# Substitutions in a minibinder against a bacterial DUF1330 protein

The target is a bacterial DUF1330 domain-containing protein.

Target sequence: MTAYVIFIREKTNDPEELKLYSAKAPIGLEGHPVTPLAVYGVHEVIEGPEAEGAALLEFPSFEEAKAWYYSPAYQDAVQHRLKGGTYRGMIIEGIPKEEKGVFFE

Starting minibinder sequence: SNMAKPNGAFLKTALGEELLAIVEEALRGVSNKKILMMMLAEFYDDGELADLAAANPEFGRVLRRYRRYEEERERERRRARQ

All structures and binding outcomes here are computational predictions, and none has been measured.

1. L15F is predicted to be neutral for binding, so the starting design remains the incumbent, meaning the best design so far. In the binder's first helix, Leu15 rests against the target's Glu16 and Leu20. Phenylalanine keeps both neighbors and also reaches the target's Lys19. Leucine appears to cover this patch well enough that a larger hydrophobic group adds little.

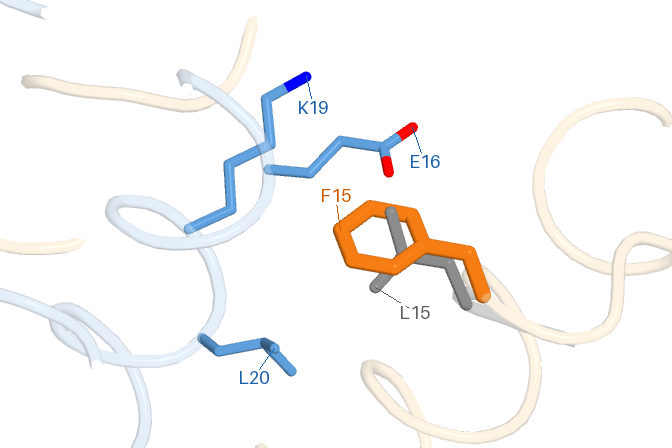
L15F beside the target's Glu16, Lys19 and Leu20, with the old side chain in gray, the new one in orange and target residues in blue. Each close-up shows one of several predicted models, with close polar atoms joined by dashes; the discussion ignores those that don't recur across predictions.

2. The mutant carrying S31N matches the incumbent in predicted binding and is set aside. Ser31, in the loop after the binder's first helix, hydrogen bonds to the target's Glu30 through both backbone and side chain. Asparagine, another small hydrogen bond donor, preserves this arrangement and also presses against Glu30. Elsewhere, the binder's Glu42 loses touch with the target's Tyr40.

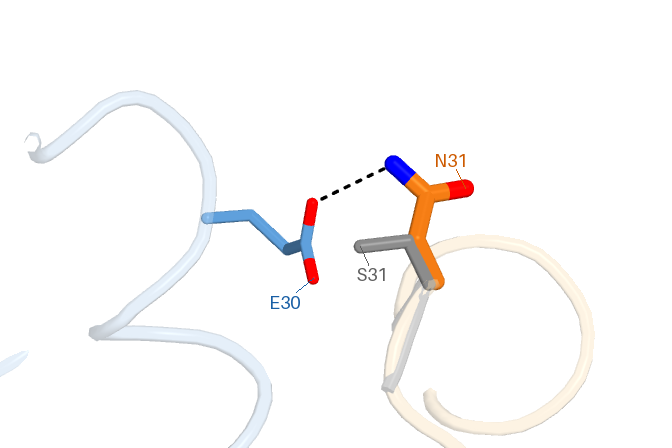
S31N with the target's Glu30.

3. With M39W introduced, the computed affinity holds steady, and methionine stays. Met39 projects from the binder's second helix into a largely hydrophobic patch formed by the target's Tyr21, Ser22, Pro26, Val39 and Tyr40. Tryptophan retains these partners and extends to the target's Ala25 and Leu29. There is evidently room for a bulky ring, but filling it brings no predicted advantage.

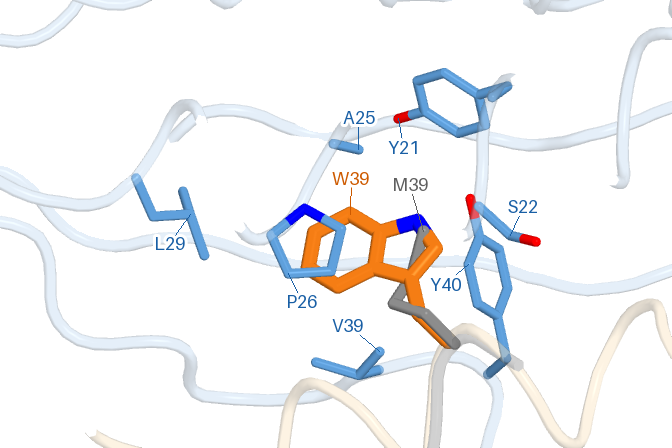
M39W among the target's Tyr21, Ser22, Ala25, Pro26, Leu29, Val39 and Tyr40.

4. The predicted effect of F43G, judged against the incumbent, is a reduction in binding, and the mutant is dropped. Phe43, in the binder's second helix, lies against the target's Arg9, Leu18, Lys19 and Ser22. Glycine leaves only a backbone hydrogen bond to Lys19. The binder's Met39 also parts from the target's Tyr21, Ser22 and Val39 while picking up Ala25. The ring probably both supplies packing and helps seat its neighbors, and glycine's flexibility may further unsettle the helix.

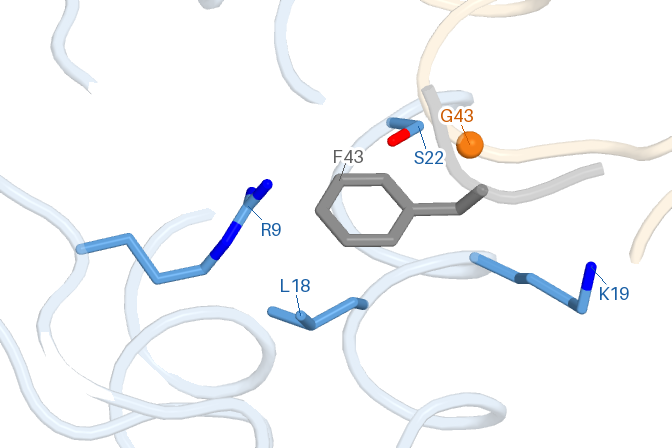
F43G with the target's Arg9, Leu18, Lys19 and Ser22.

5. With M39D in place, modelled binding is about the same as for the incumbent, which is retained. The short, charged aspartate still touches the target's Ser22 and Pro26 but gives up Tyr21, Val39 and Tyr40. The binder's Phe43 now meets that tyrosine, which may partly compensate. Together with the tryptophan mutant, this suggests that binder position 39 is tolerant, however central it looks in the structure.

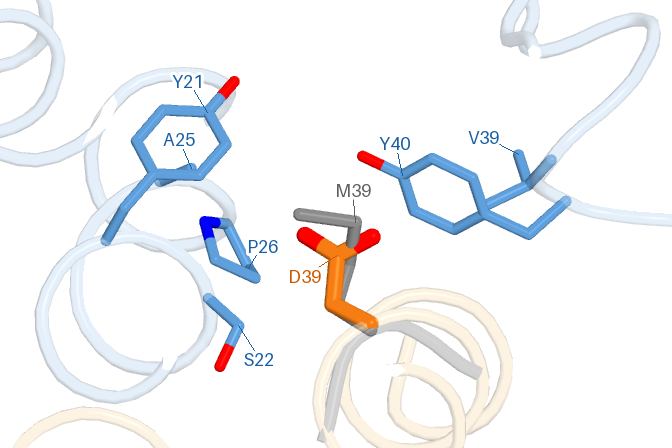
M39D among the target's Tyr21, Ser22, Ala25, Pro26, Val39 and Tyr40.

6. If E18F is built into the binder, the target is expected to find it an unchanged partner, so it is not adopted. Glu18 in the binder's first helix leans on the target's Leu20, and phenylalanine does the same. A ring would seem the better match for leucine, but the binder's Leu15 loses its own contact with Leu20, so one hydrophobic contact may simply replace another.

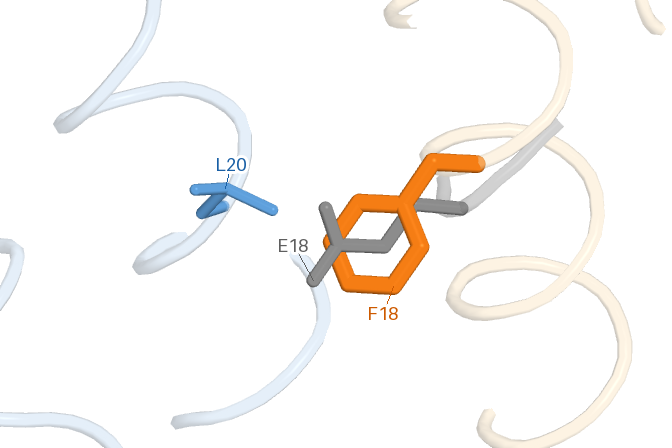
E18F beside the target's Leu20.

7. For E17R, the computed call on binding is favorable, and this mutant becomes the incumbent. Neither glutamate nor arginine at this first-helix position makes a lasting contact with the target. Elsewhere, the binder's Met39 gains a backbone hydrogen bond to the target's Ser22, and its Glu42 adds packing against the target's Arg9. Both let go of the target's Tyr40, while the binder's Phe43 leaves the target's Lys19. These mixed shifts do not explain the gain. The charge reversal might act through the binder's own fold or through longer-range electrostatics.

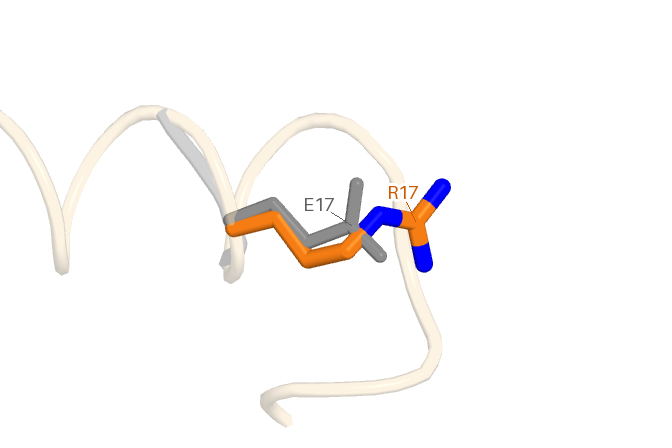
E17R, with no target residue near enough to be drawn.

8. Carrying E48K, the binder falls far below the incumbent in predicted binding, and the substitution is rejected. Glu48, in the binder's third helix, forms a salt bridge with the target's Lys19. The mutant cannot be placed on the target with confidence, so it has no reliable contacts to compare. A likely reading is that setting lysine opposite lysine turns an important attraction into repulsion.

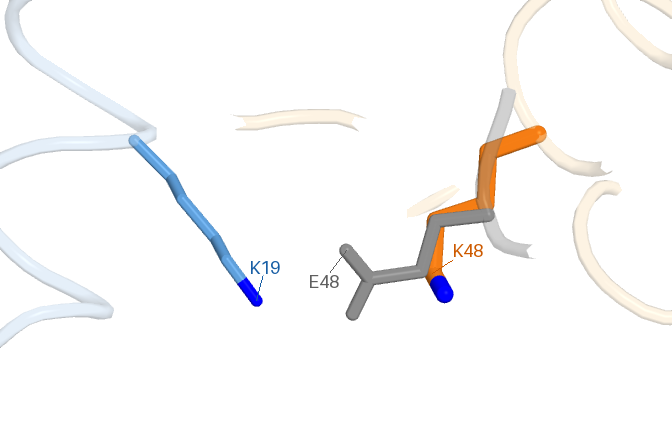
E48K with the target's Lys19.

9. When F43Y is introduced, predicted affinity stays level, and the incumbent keeps phenylalanine. In that design, Phe43 contacts the target's Arg9 and Leu18. Tyrosine holds both, adds a hydrogen bond to Arg9 and touches the target's Lys19 and Ser22. Set beside the glycine result, this suggests that the shared ring is the useful feature. The new hydrogen bond may only repay the cost of taking a hydroxyl out of water.

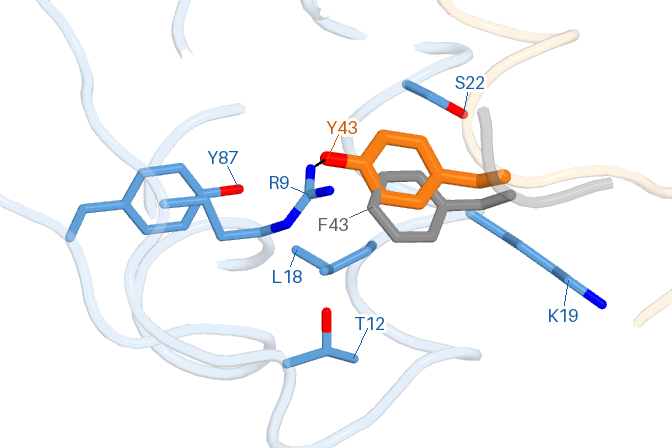
F43Y among the target's Arg9, Thr12, Leu18, Lys19, Ser22 and Tyr87.

10. Judged against the incumbent, the modelled effect of I35Y on binding is neutral, and isoleucine remains. Ile35 in the binder's second helix sits on Pro36, in a target loop. Tyrosine spreads further, onto the target's Pro26, Leu29 and Val39, while other second-helix contacts are traded back and forth. As with M39W, covering more of this hydrophobic surface does not improve the prediction.

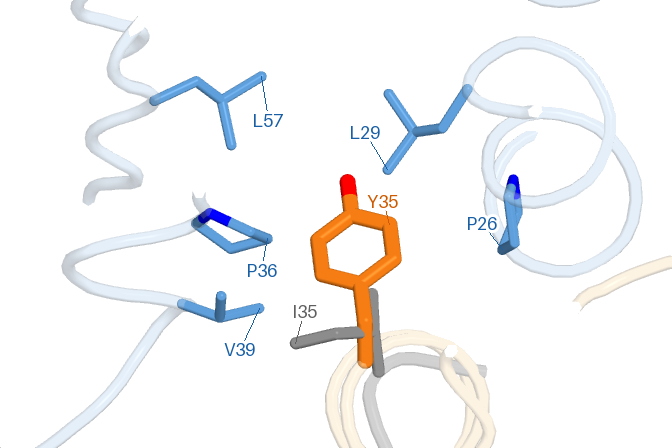
I35Y near the target's Pro26, Leu29, Pro36, Val39 and Leu57.

11. With E42L in place, binding is predicted to be much like the incumbent's, and the substitution is left behind. Glu42 in the binder's second helix lies along the target's Arg9 and forms a salt bridge with it. Leucine abandons Arg9 for the target's Tyr40, and the binder's Phe43 regains the target's Lys19 and Ser22. Some neighboring contacts are lost too. Either the new packing offsets the missing charge pair, or that pair contributes little to begin with.

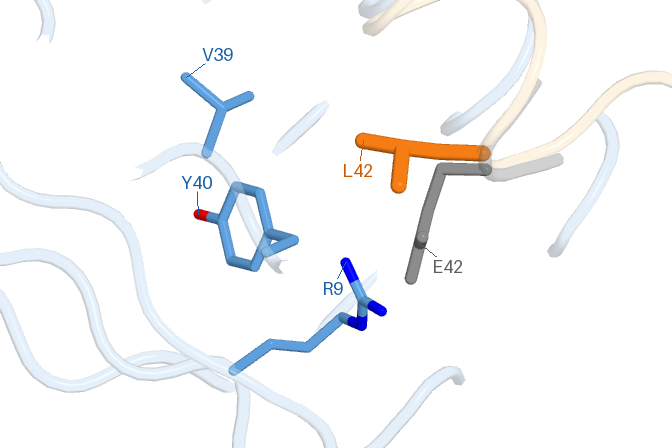
E42L with the target's Arg9, Val39 and Tyr40.

12. Given S31R, the binder is expected to be neither a tighter nor a looser partner, so serine stays. Arginine keeps the loop's backbone hydrogen bond to the target's Glu30 and replaces the side-chain hydrogen bond with a salt bridge. The charges are complementary, but ordering a long, flexible side chain has a cost. Serine, asparagine and arginine fare alike, perhaps because each preserves the backbone bond and offers Glu30 a polar partner.

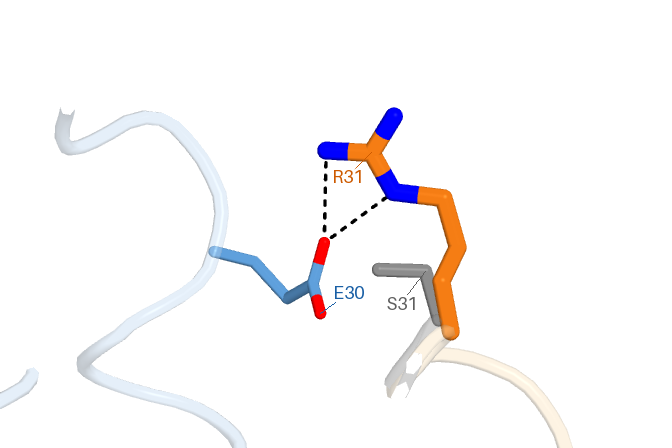
S31R beside the target's Glu30.

13. The prediction for R77L is neutral, leaving the incumbent as it is. Arg77, in the binder's fourth helix, touches Val42 in a target loop. Leucine makes the same contact, and the rest of the interface is undisturbed. Both side chains can present hydrocarbon to a valine, so the positive charge seems unimportant here.

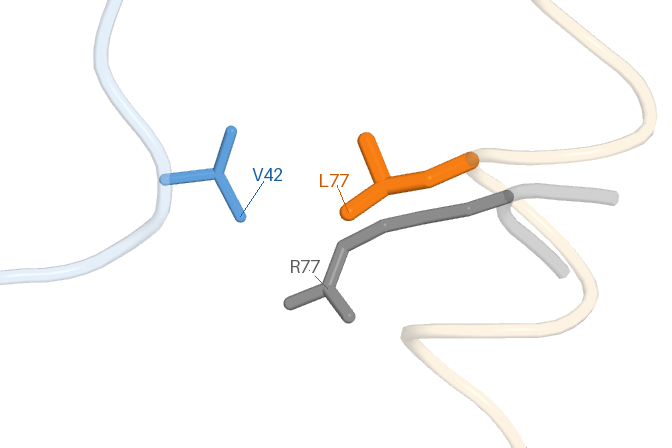
R77L with the target's Val42.

14. The binder carrying E25W is on a par with the incumbent in computed binding and is not taken forward. Glu25 in the binder's first helix rests on the target's Ile27, and the much larger tryptophan finds no further partner. Among the shifts elsewhere, the binder's Leu15 releases the target's Leu20. As at binder position 18, exchanging a glutamate for an aromatic ring beside a hydrophobic target residue yields no predicted benefit.

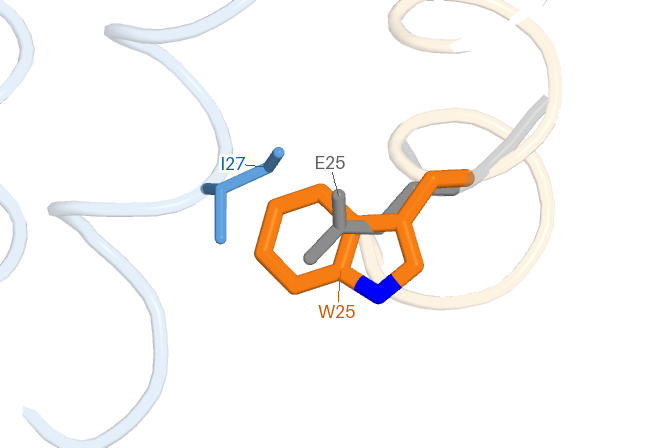
E25W beside the target's Ile27.

15. With L40E introduced, predicted affinity falls sharply, and the mutant is discarded. Leu40, in the binder's second helix, fits against the small Ser22 and Ala23 on the target's helix. Glutamate is instead modelled forming a salt bridge with the target's Arg9 and touching its Tyr40. Meanwhile, the binder's Ser31 loses its hydrogen bonds to the target's Glu30, and its Ile35 comes off the target's Pro36. This pattern suggests that the binder shifts to avoid burying a charge where leucine sat, at a cost the new salt bridge cannot cover.

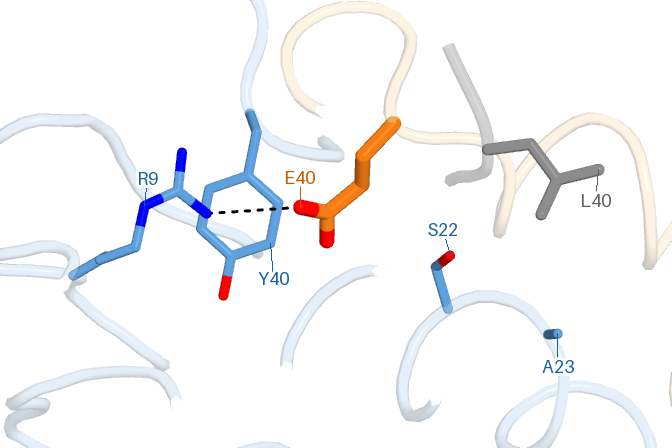
L40E with the target's Arg9, Ser22, Ala23 and Tyr40.

16. The predicted effect of G29K on binding is an improvement, and it joins E17R in the new incumbent. Gly29, at the end of the binder's first helix, only grazes the target's Glu30, and lysine merely brushes the target's Ile27 and Glu30. Further along, the binder's Met39 and Glu42 recover the target's Tyr40 and its Phe43 recovers the target's Ser22, although Met39 loses its backbone hydrogen bond. The direct contacts are too faint to explain the result. Lysine favors a helix more than glycine does and may be loosely attracted to Glu30, so either property could contribute.

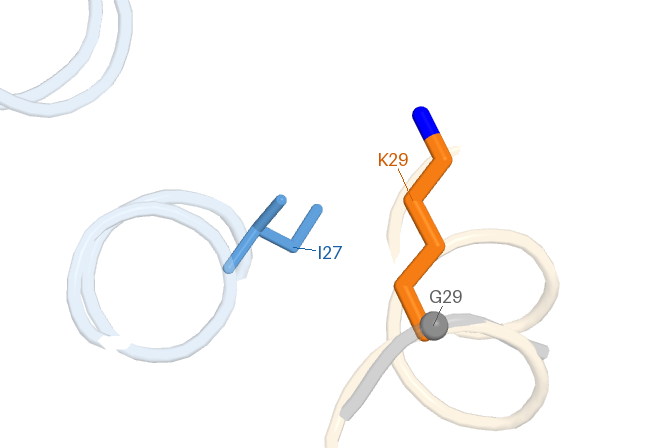
G29K near the target's Ile27.

17. With L19V in place, modelled binding is stronger than for the incumbent, and the substitution is kept. Leu19 in the binder's first helix lies against the target's Lys19 and Leu20, whereas the shorter valine scarcely reaches Leu20. Nothing else in the contacts changes, so they do not account for the gain. A smaller side chain might relieve crowding between the two helices, but that is conjecture.

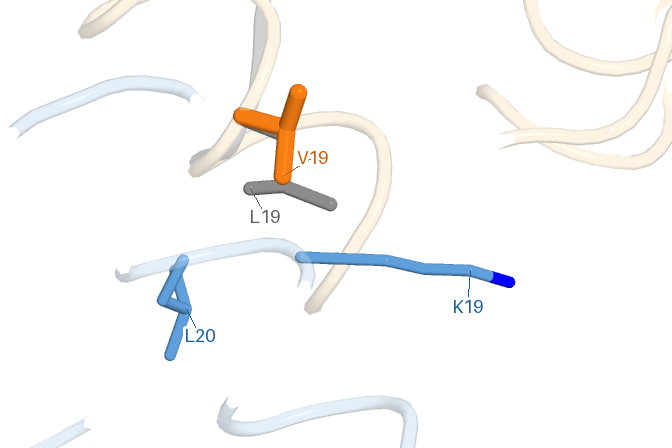
L19V with the target's Lys19 and Leu20.

The best design overall combines E17R, L19V and G29K. It is predicted to bind far better than the starting design, and its interface is modelled with confidence.

Final minibinder sequence: SNMAKPNGAFLKTALGREVLAIVEEALRKVSNKKILMMMLAEFYDDGELADLAAANPEFGRVLRRYRRYEEERERERRRARQ

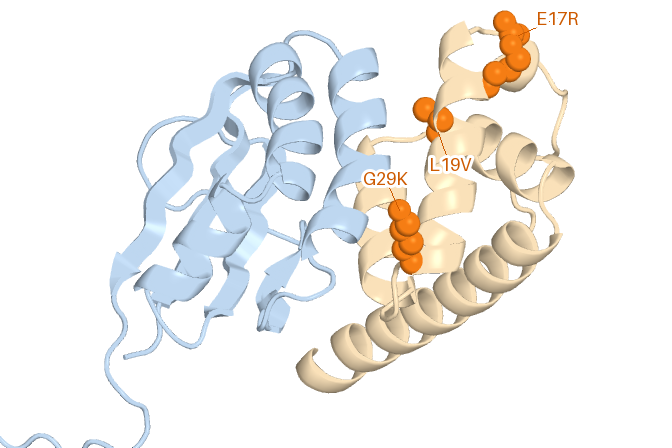
The whole final complex, with the target in pale blue, the binder in pale orange and the side chains changed by E17R, L19V and G29K as orange spheres.

The predictions favor a binder that lays its first two helices along the target's helix from Glu16 to Ile27. From the binder's first helix, Leu15, Glu18, Ile22, Glu25 and Ala26 follow that surface. From the second, Ile35, Leu36, Met38, Met39, Leu40, Glu42 and Phe43 link it to the target's Arg9, Pro36, Val39 and Tyr40. Polar contacts frame this packing: the binder's Ser31 holds the target's Glu30, while its Tyr44 and Glu48 engage the backbone and the charge of the target's Lys19, respectively.

Of the binder positions tested, 40, 43 and 48 appear to carry the interface. The models favor a nonpolar leucine at 40 against the target's Ser22 and Ala23, an aromatic ring at 43 against its Arg9 and Leu18, and an acidic side chain at 48 opposite its Lys19. They argue against glycine at 43, and strongly against a negative charge at 40 or a positive one at 48.

Binder positions 15, 18, 25, 31, 35, 39, 42 and 77 tolerate the substitutions tried, and extra aromatic bulk earns nothing wherever it is tested among them. The predicted gains come instead from arginine at 17, valine at 19 and lysine at 29, which touch the target lightly or not at all. For this target, the predictions favor preserving the anchoring side chains and adjusting charge and size at the margins of the interface.